The target is a NodB homology domain-containing protein from Bacillus.

Target sequence: MDKNKIYDFFPIVAKQNSQFRNTNQSINPIYFGQPDKYLISIIINVSWGNQYVLELLEIMKNYNCKFTFFLEGLWIHKYPHLARKIRDEGHEIGSHAYSHLDMRGLTDDYIKWELKSTNEILFKELKVTPKFFTPPYAACNERIVEIASQEGMTTIISSLDTLDWNTNHADEIIDKVNSNLKNGSIILIHPTEVTVKALPNILKLILNRNFNICTVSKLLSL

Starting minibinder sequence: LSALGVEPRNEDEFIELLAVLWDRYIEAVQAAPDDDVEELARLGREYERAAQRRGQWYLRNVRRYP

Here is the predicted structure of the unmutated complex.
């Protein structure tokens, strides 16, 4: 059986790409920054992979880069010291909801609860009120985006998904970034072993093309 | 009903159950051969059911923000 069928229950890959292209017209997620600026954001969704976070932070520090970390409420509960280290090192913090559910299958009340409970733990543990939300599995629709907006958050979806959770080959994710990088790209990574191996070369590639790496806030000129 | 062997009684016990079930699922995904697809689906569904029960418990037992 195909690994993609496994991930139909919790798969980021199979639903992320299709949902991004079919968002409703009245309220849309943001996929890109300014098309005329040489700015890139790297976003990292954290719901697992705690063992790789410190190495990734060291790489970011060595390249003097700030990322936007989308933290899951359950993960913050489990690893509050790591969450605080991410904040203390100057990275932007966004919301990845609480429980890593496909929120399209939830009622509006459950969606609100997922977002409110995440914002509560973000404030409690980090003193952060997030400006940005990215949905688990990139699974969104007009209801989810609107509810996130009511909770004070702009919905962000990657425009360049590395799929780093689905490979052991660093060259594959480096080549994907190299082939698809453009002004305003929002690059998605996760805390994986392959990303630890690949990230120095990804950063070098971006910087050698004269892009600046910045938080989502700066990417969007906020 | 849960990996802890009892029904969660409060928010902290629900979160602990979710943490255990999430870790079990992620470890299986990271270690699983392709021929264990049904077991991975079962572990994922077990997590999802527990998360939905936490949400239902909250709606019944915790005052909603107005």
């Amino acid at each position: 059986m195909d690994k993609n069928k496994i991930y139909d229950f919790f798969p980021i890959v199979a639903k992320q790409n299709s949902q991004f292209r079919n968002t409703n017209q009245s309220i849309n997620p943001i996929y890109f920054g300014q098309p005329d600026k040489y700015l890139i954001s790297i976003i990292i969704n954290v719901s697992w992979g705690n063992q790789y976070v410190l190495e990734l932070l060291e790489i970011m520090k060595n390249y003097n880069c700030k990322f936007t970390f989308f933290l899951e409420g359950l993960w913050i509960h489990k690893y509050p010291h790591l969450a605080r280290k991410i904040r203390d090192e100057g990275h932007e913090i966004g919301s990845h909801a609480y429980s890593h559910l496909d929120m399209r299958g939830l009622t509006d009340d459950y969606i609100k609860w997922e977002l409110k409970s995440t914002n509560e733990i973000l404030f409690k543990e980090l003193k952060v009120t997030p400006k940005f939300f990215t949905p688990p599995y990139a699974a969104c629709n007009e209801r989810i985006v609107e509810i996130a907006s009511q909770e004070g958050m702009t919905t962000i979806i990657s425009s360049l998904d590395t799929l780093d959770w689905n490979t052991n080959h660093a060259d594959e994710i480096i080549d994907k970034v190299n082939s698809n990088l453009k002004n305003g790209s929002i690059i998605l990574i996760h805390p994986t072993e392959v990303t630890v191996k690949a990230l120095p070369n990804i950063l070098k590639l971006i910087l050698n093309r004269n892009f600046n790496i910045c938080t989502v806030s700066k990417l969007l000129s906020l | 009903l849960s990996a802890l062997g009892v029904e969660p009684r409060n928010e902290d016990e629900f979160i602990e159950l979710l943490a255990v079930l999430w870790d079990r699922y992620i470890e299986a995904v990271q270690a699983a051969p392709d021929d264990d697809v049904e077991e991975l689906a079962r572990l994922g569904r077990e997590y999802e059911r527990a998360a939905q029960r936490r949400g239902q418990w909250y709606l019944r037992n915790v005052r909603r923000y107005p």

All structures and outcomes below were predicted computationally, and none has been tested by experiment.

The first round made the swap Q30R in helix 1 of the binder, where Gln30 only grazed the target's Trp48. The swap was computed to be unfavorable, and the starting design remained the parent. The variant could not be placed reliably on the target, and so slight an original contact does not explain why.

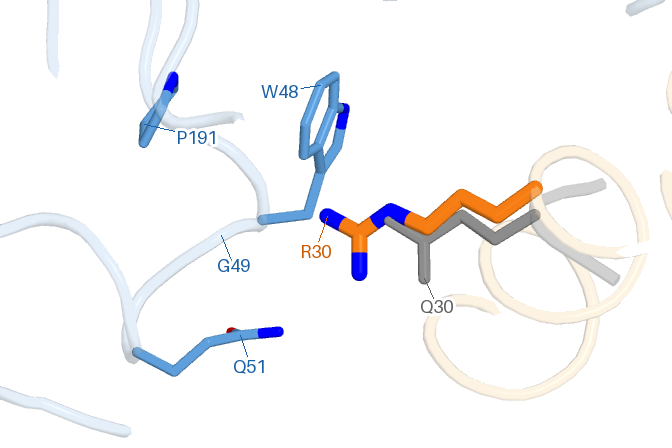
Q30R near target Trp48, Gly49, Gln51 and Pro191, with the old side chain in gray, the new one in orange and target residues in blue. Dashes in these pictures mark polar contacts in a single prediction; the discussion ignores those that don't recur across predictions.

Round 2 tried Y47W in helix 2. Tyr47 lay against the target's Phe10, Leu74 and Ser99 and hydrogen-bonded to the Ser99 backbone. The calculation strongly disfavored the swap, and it was dropped. No dependable binding arrangement emerged. Tryptophan is bulkier and lacks the tyrosine hydroxyl, so it probably could neither fit the same space nor reproduce the hydrogen bond.

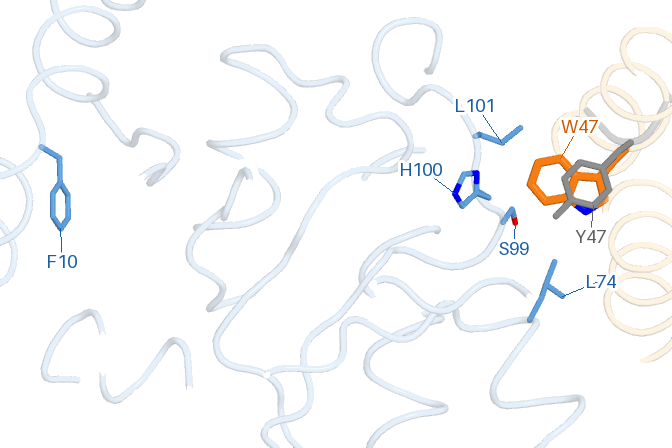
Y47W with target Phe10, Leu74, Ser99, His100 and Leu101.

In round 3, E48Q removed the charge from a helix 2 residue that brushed the target's Leu101. Predicted affinity was essentially unchanged, and the parent stayed. Gln48 made the same light contact, while the binder's Trp22 picked up target Leu74. The charge at position 48 seemed to matter little in this pose.

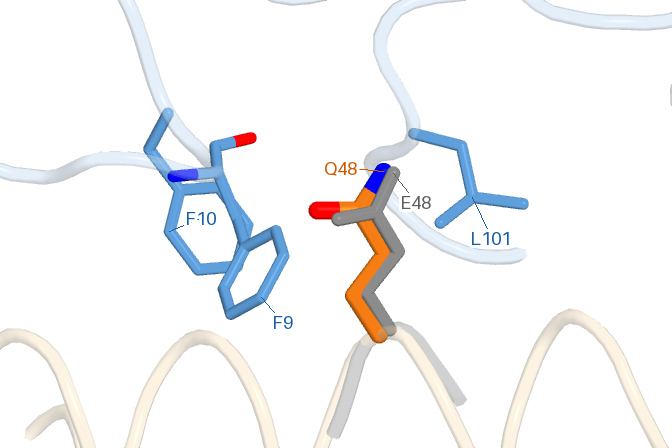
E48Q with target Phe9, Phe10 and Leu101.

Round 4 introduced L40I in helix 2, where Leu40 had no consistent contact with the target. The variant was a better predicted binder and became the parent. Ile40 rested against target Ile6 and the pose shifted, bringing binder Val29 onto target Phe10 and taking binder Ile15 off target Tyr98. Isoleucine branches closer to the backbone, which may have suited the hydrophobic surface near the target's N-terminus.

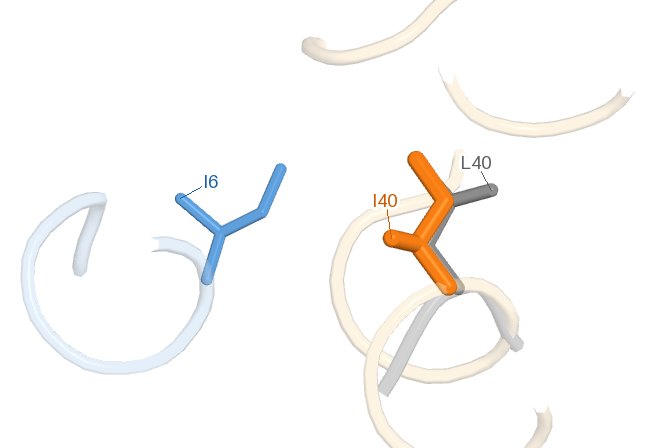
L40I with target Ile6.

The swap in round 5 was W22E, in helix 1. Trp22 had been lying against the target's His100 and hydrogen-bonding to the backbone of Ser47. Predicted affinity rose sharply, and the swap was carried forward. Glu22 formed a salt bridge with target Lys78 and touched Leu74, although it also sat near the like-charged Glu72.

The pose moved again. Binder Glu11 and Phe14 engaged target Trp113, through a hydrogen bond and packing respectively, with Glu11 ending up close to another acid, target Glu120. Binder Ala19, Ile26 and Val29 lost their contacts with target Lys78, Trp48 and Phe10, in that order. The salt bridge and the new hold on Trp113 probably outweighed these costs.

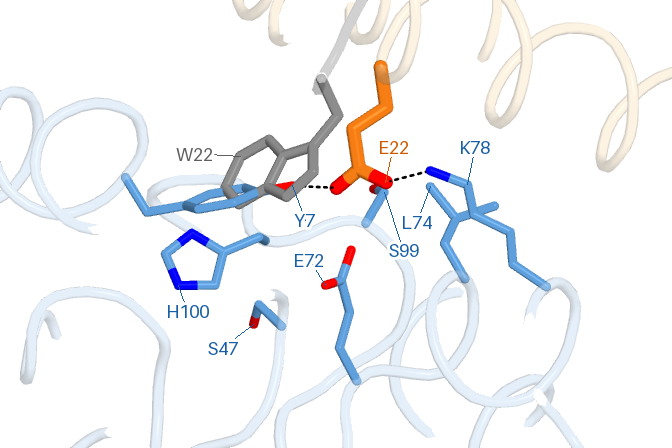
W22E with target Ser47, Glu72, Leu74, Lys78 and His100.

Round 6 combined L59F and Y65F. Leu59, in helix 2, touched the target's Asp109, Tyr110 and Trp113, while Tyr65, in the tail loop, touched Asp109, Lys112, Trp113 and Lys116. The pair was predicted to be tolerated, with no real gain, and was not kept. Phe59 retained the leucine's partners, and Phe65 lost only Asp109. Binder Phe14 gained target Tyr110 as binder Gln56 lost it, and binder Ile26 regained target Trp48. These small exchanges may have cancelled out.

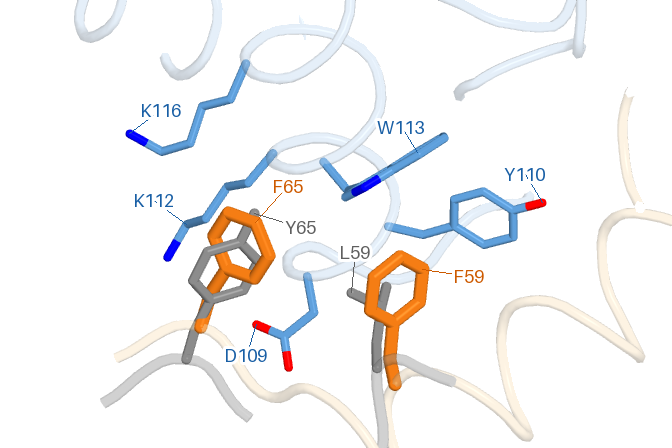
L59F and Y65F with target Asp109, Tyr110, Lys112, Trp113 and Lys116.

G55P, in round 7, replaced a helix 2 glycine that made glancing contact with target Tyr110. It was predicted to be severely damaging and was discarded. The model found no convincing complex. Proline cannot donate a backbone hydrogen bond, so it likely distorted the helix, and its ring may also have crowded Tyr110.

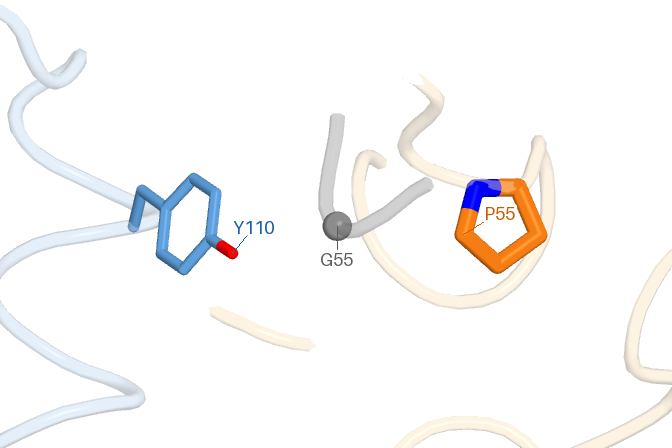
G55P laid onto the parent's pose, with target Tyr110.

Round 8 tested V20A at a helix 1 position with no lasting target contact. The calculation was indifferent to it, so the parent was retained. Ala20 also stayed clear of the target, which probably explains the lack of effect.

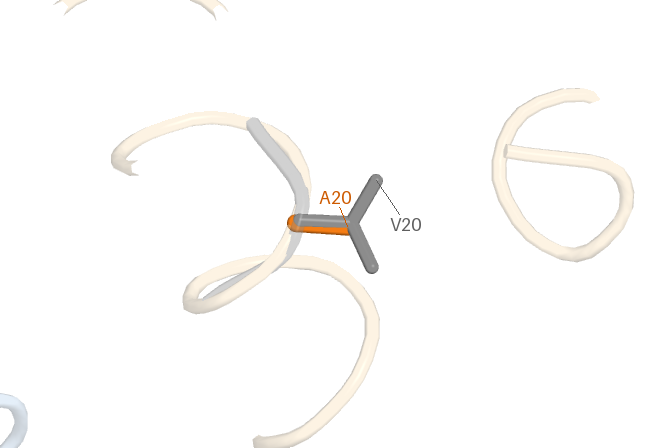
V20A, with no target residue close enough to be drawn.

Next came I26K in round 9, at a helix 1 residue that leaned on the target's Ile6. This variant was a much poorer predicted binder and was set aside. Its placement was uncertain. Lysine presumably put a charge where a hydrophobic contact had been, in a region already flanked by the target's Lys3 and Lys78.

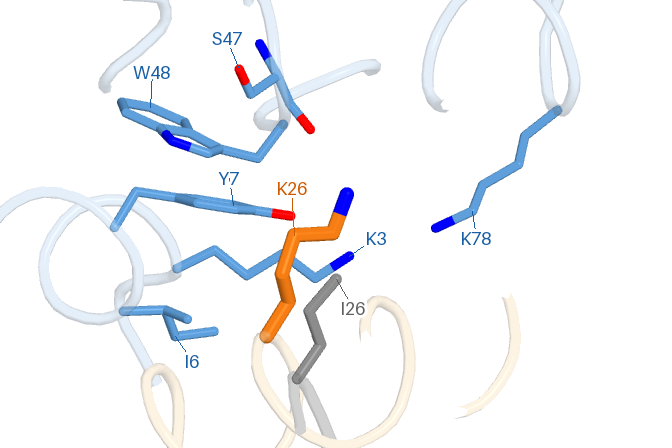
I26K laid onto the parent's pose, with target Lys3, Ile6, Tyr7, Trp48 and Lys78.

Round 10 paired E22W with Q30R, both in helix 1. Glu22 bridged to target Lys78, touched Leu74 and lay near Glu72, while Gln30 now met target Met1 and Lys3. The combination was computed to be highly unfavorable, and the parent stood. No trustworthy pose was obtained. The salt bridge was removed and arginine may have been repelled by Lys3, but the two effects cannot be separated here. Each of these residues had also fared worse than its alternative in an earlier round.

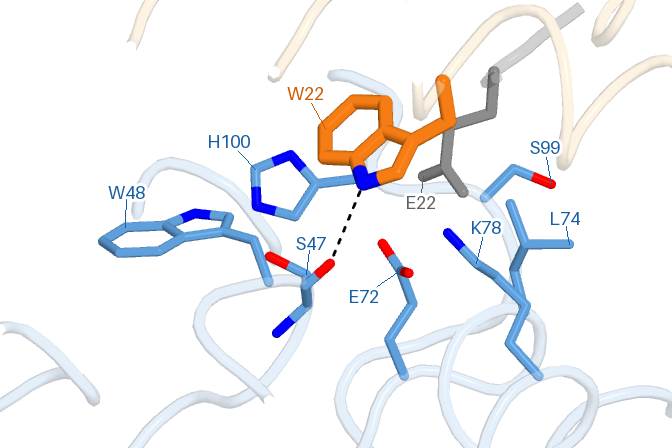
E22W, one of the round's two swaps, with target Trp48, Glu72, Leu74, Lys78 and His100.

In round 11, R45F and L59N were made together in helix 2. Arg45 had no regular partner on the target, whereas Leu59 sat against Asp109, Tyr110 and Trp113. Predicted affinity fell steeply, and neither swap was kept. The binder no longer docked with any certainty. A small polar asparagine would cover the target's aromatic rings less well than leucine or phenylalanine, though R45F may have contributed too.

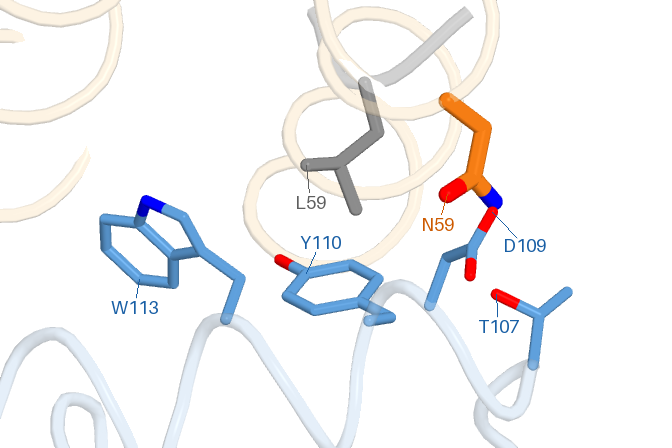
L59N laid onto the parent's pose, with target Thr107, Asp109, Tyr110 and Trp113.

Round 12 made R63F at the end of helix 2, where Arg63 just reached target Trp113. The swap was computed to be neutral and was not adopted. Phe63 made fuller contact with Trp113, but binder Ile40 lost its contact with target Phe9. A gain at one end of the interface may have been offset at the other.

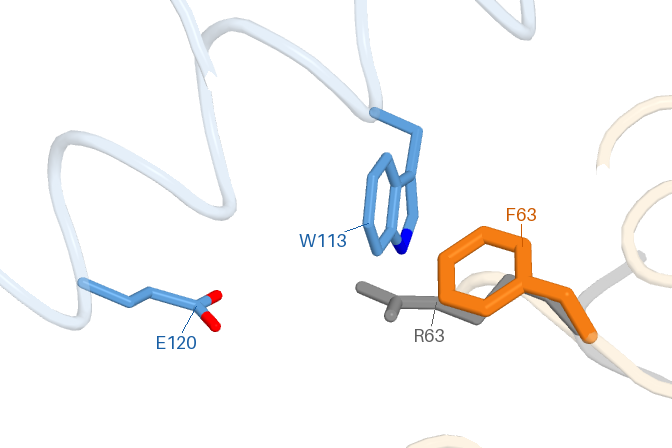
R63F with target Trp113 and Glu120.

A19D followed in round 13. Ala19, in helix 1, lightly touched the target's Leu74, His77 and Lys78. The swap was heavily disfavored by the calculation and went no further. The variant had no well-defined position on the target. Despite the nearby lysine, aspartate may have been too large and polar for this spot beside Leu74, and it is also a weaker helix former than alanine.

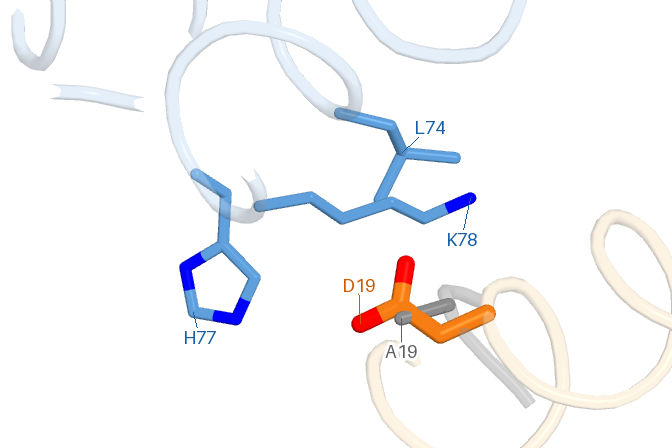
A19D laid onto the parent's pose, with target Leu74, His77 and Lys78.

Round 14 tried E22A, trimming the side chain that paired with target Lys78 and lay by Leu74 and Glu72. The prediction was that this would be very damaging, so Glu22 stayed. The model could not settle on a binding mode. Since alanine also removes the tryptophan's bulk, the gain in round 5 probably depended on the glutamate itself, most plausibly its salt bridge.

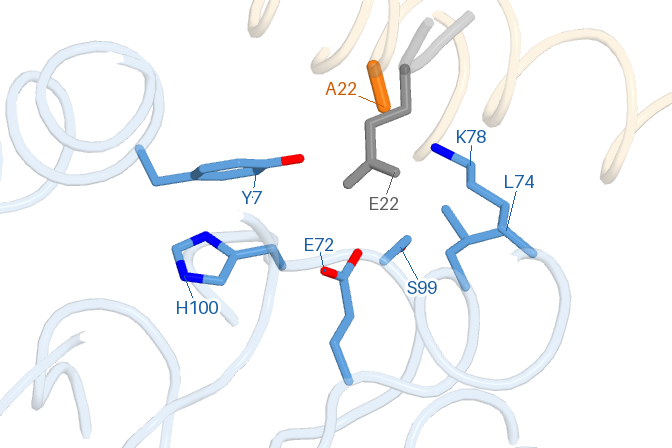
E22A laid onto the parent's pose, with target Glu72, Leu74, Lys78 and His100.

Round 15 combined E48Q and Q52S in helix 2. Glu48 by now lay against target Leu101 and hydrogen-bonded to the backbone of Asp102, while Gln52 touched target Leu106. The pair was predicted to be advantageous, and both swaps were kept. Gln48 preserved those interactions and added packing with Asp102, and Ser52 only skimmed target Leu106 and Tyr110. Elsewhere, binder Ile26 regained target Trp48 and binder Tyr65 lost target Lys116. Removing a negative charge beside Asp102 may have helped, as may the smaller serine. E48Q alone had been neutral in an earlier pose, so neither swap can be given the credit.

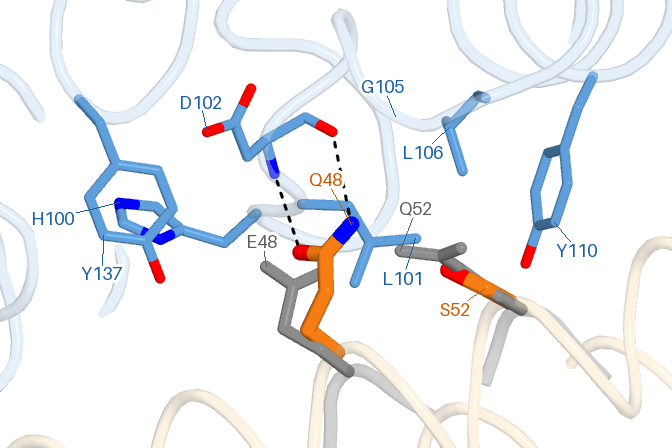
E48Q and Q52S with target Leu101, Asp102, Leu106 and Tyr110.

The best design overall carried W22E, L40I, E48Q and Q52S. It was a far better predicted binder than the starting design, with a confidently modelled interface.

Final sequence: LSALGVEPRNEDEFIELLAVLEDRYIEAVQAAPDDDVEEIARLGREYQRAASRRGQWYLRNVRRYP

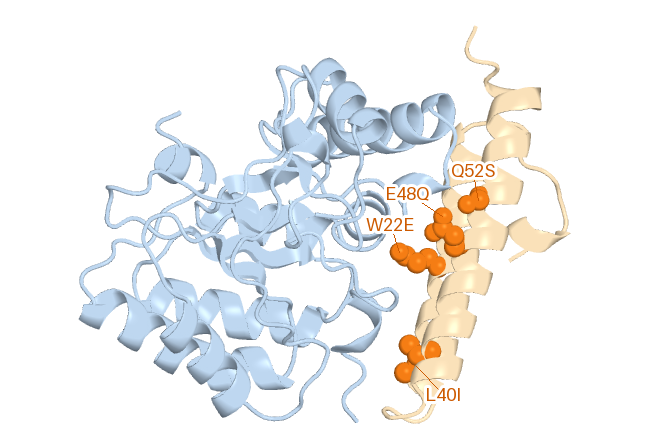
The final complex, with the target in pale blue, the binder in pale orange and the side chains that differ from the start as orange spheres.

Against this target, the predictions favored an acidic side chain facing Lys78, above all glutamate at binder position 22, with binder Asp23 also pairing with that lysine. They favored hydrophobic side chains at binder positions 26 and 40, next to target Ile6, Trp48 and Phe9, and tyrosine at 47 to reach the target's Ser99 backbone. The target's Tyr110 and Trp113 were covered by binder Phe14 and Leu59, with the untested Ile15 and Leu18 also meeting Trp113. Phenylalanine at 59 appeared acceptable. Gln48 and Ser52 were favored as a pair along the target's Leu101 to Leu106 loop.

The calculations argued against tryptophan or alanine at binder position 22, tryptophan at 47, proline at 55, aspartate at 19, lysine at 26 and arginine at 30, and less certainly against asparagine at 59. Trimming Val20 or adding an aromatic ring at 63 brought no predicted benefit.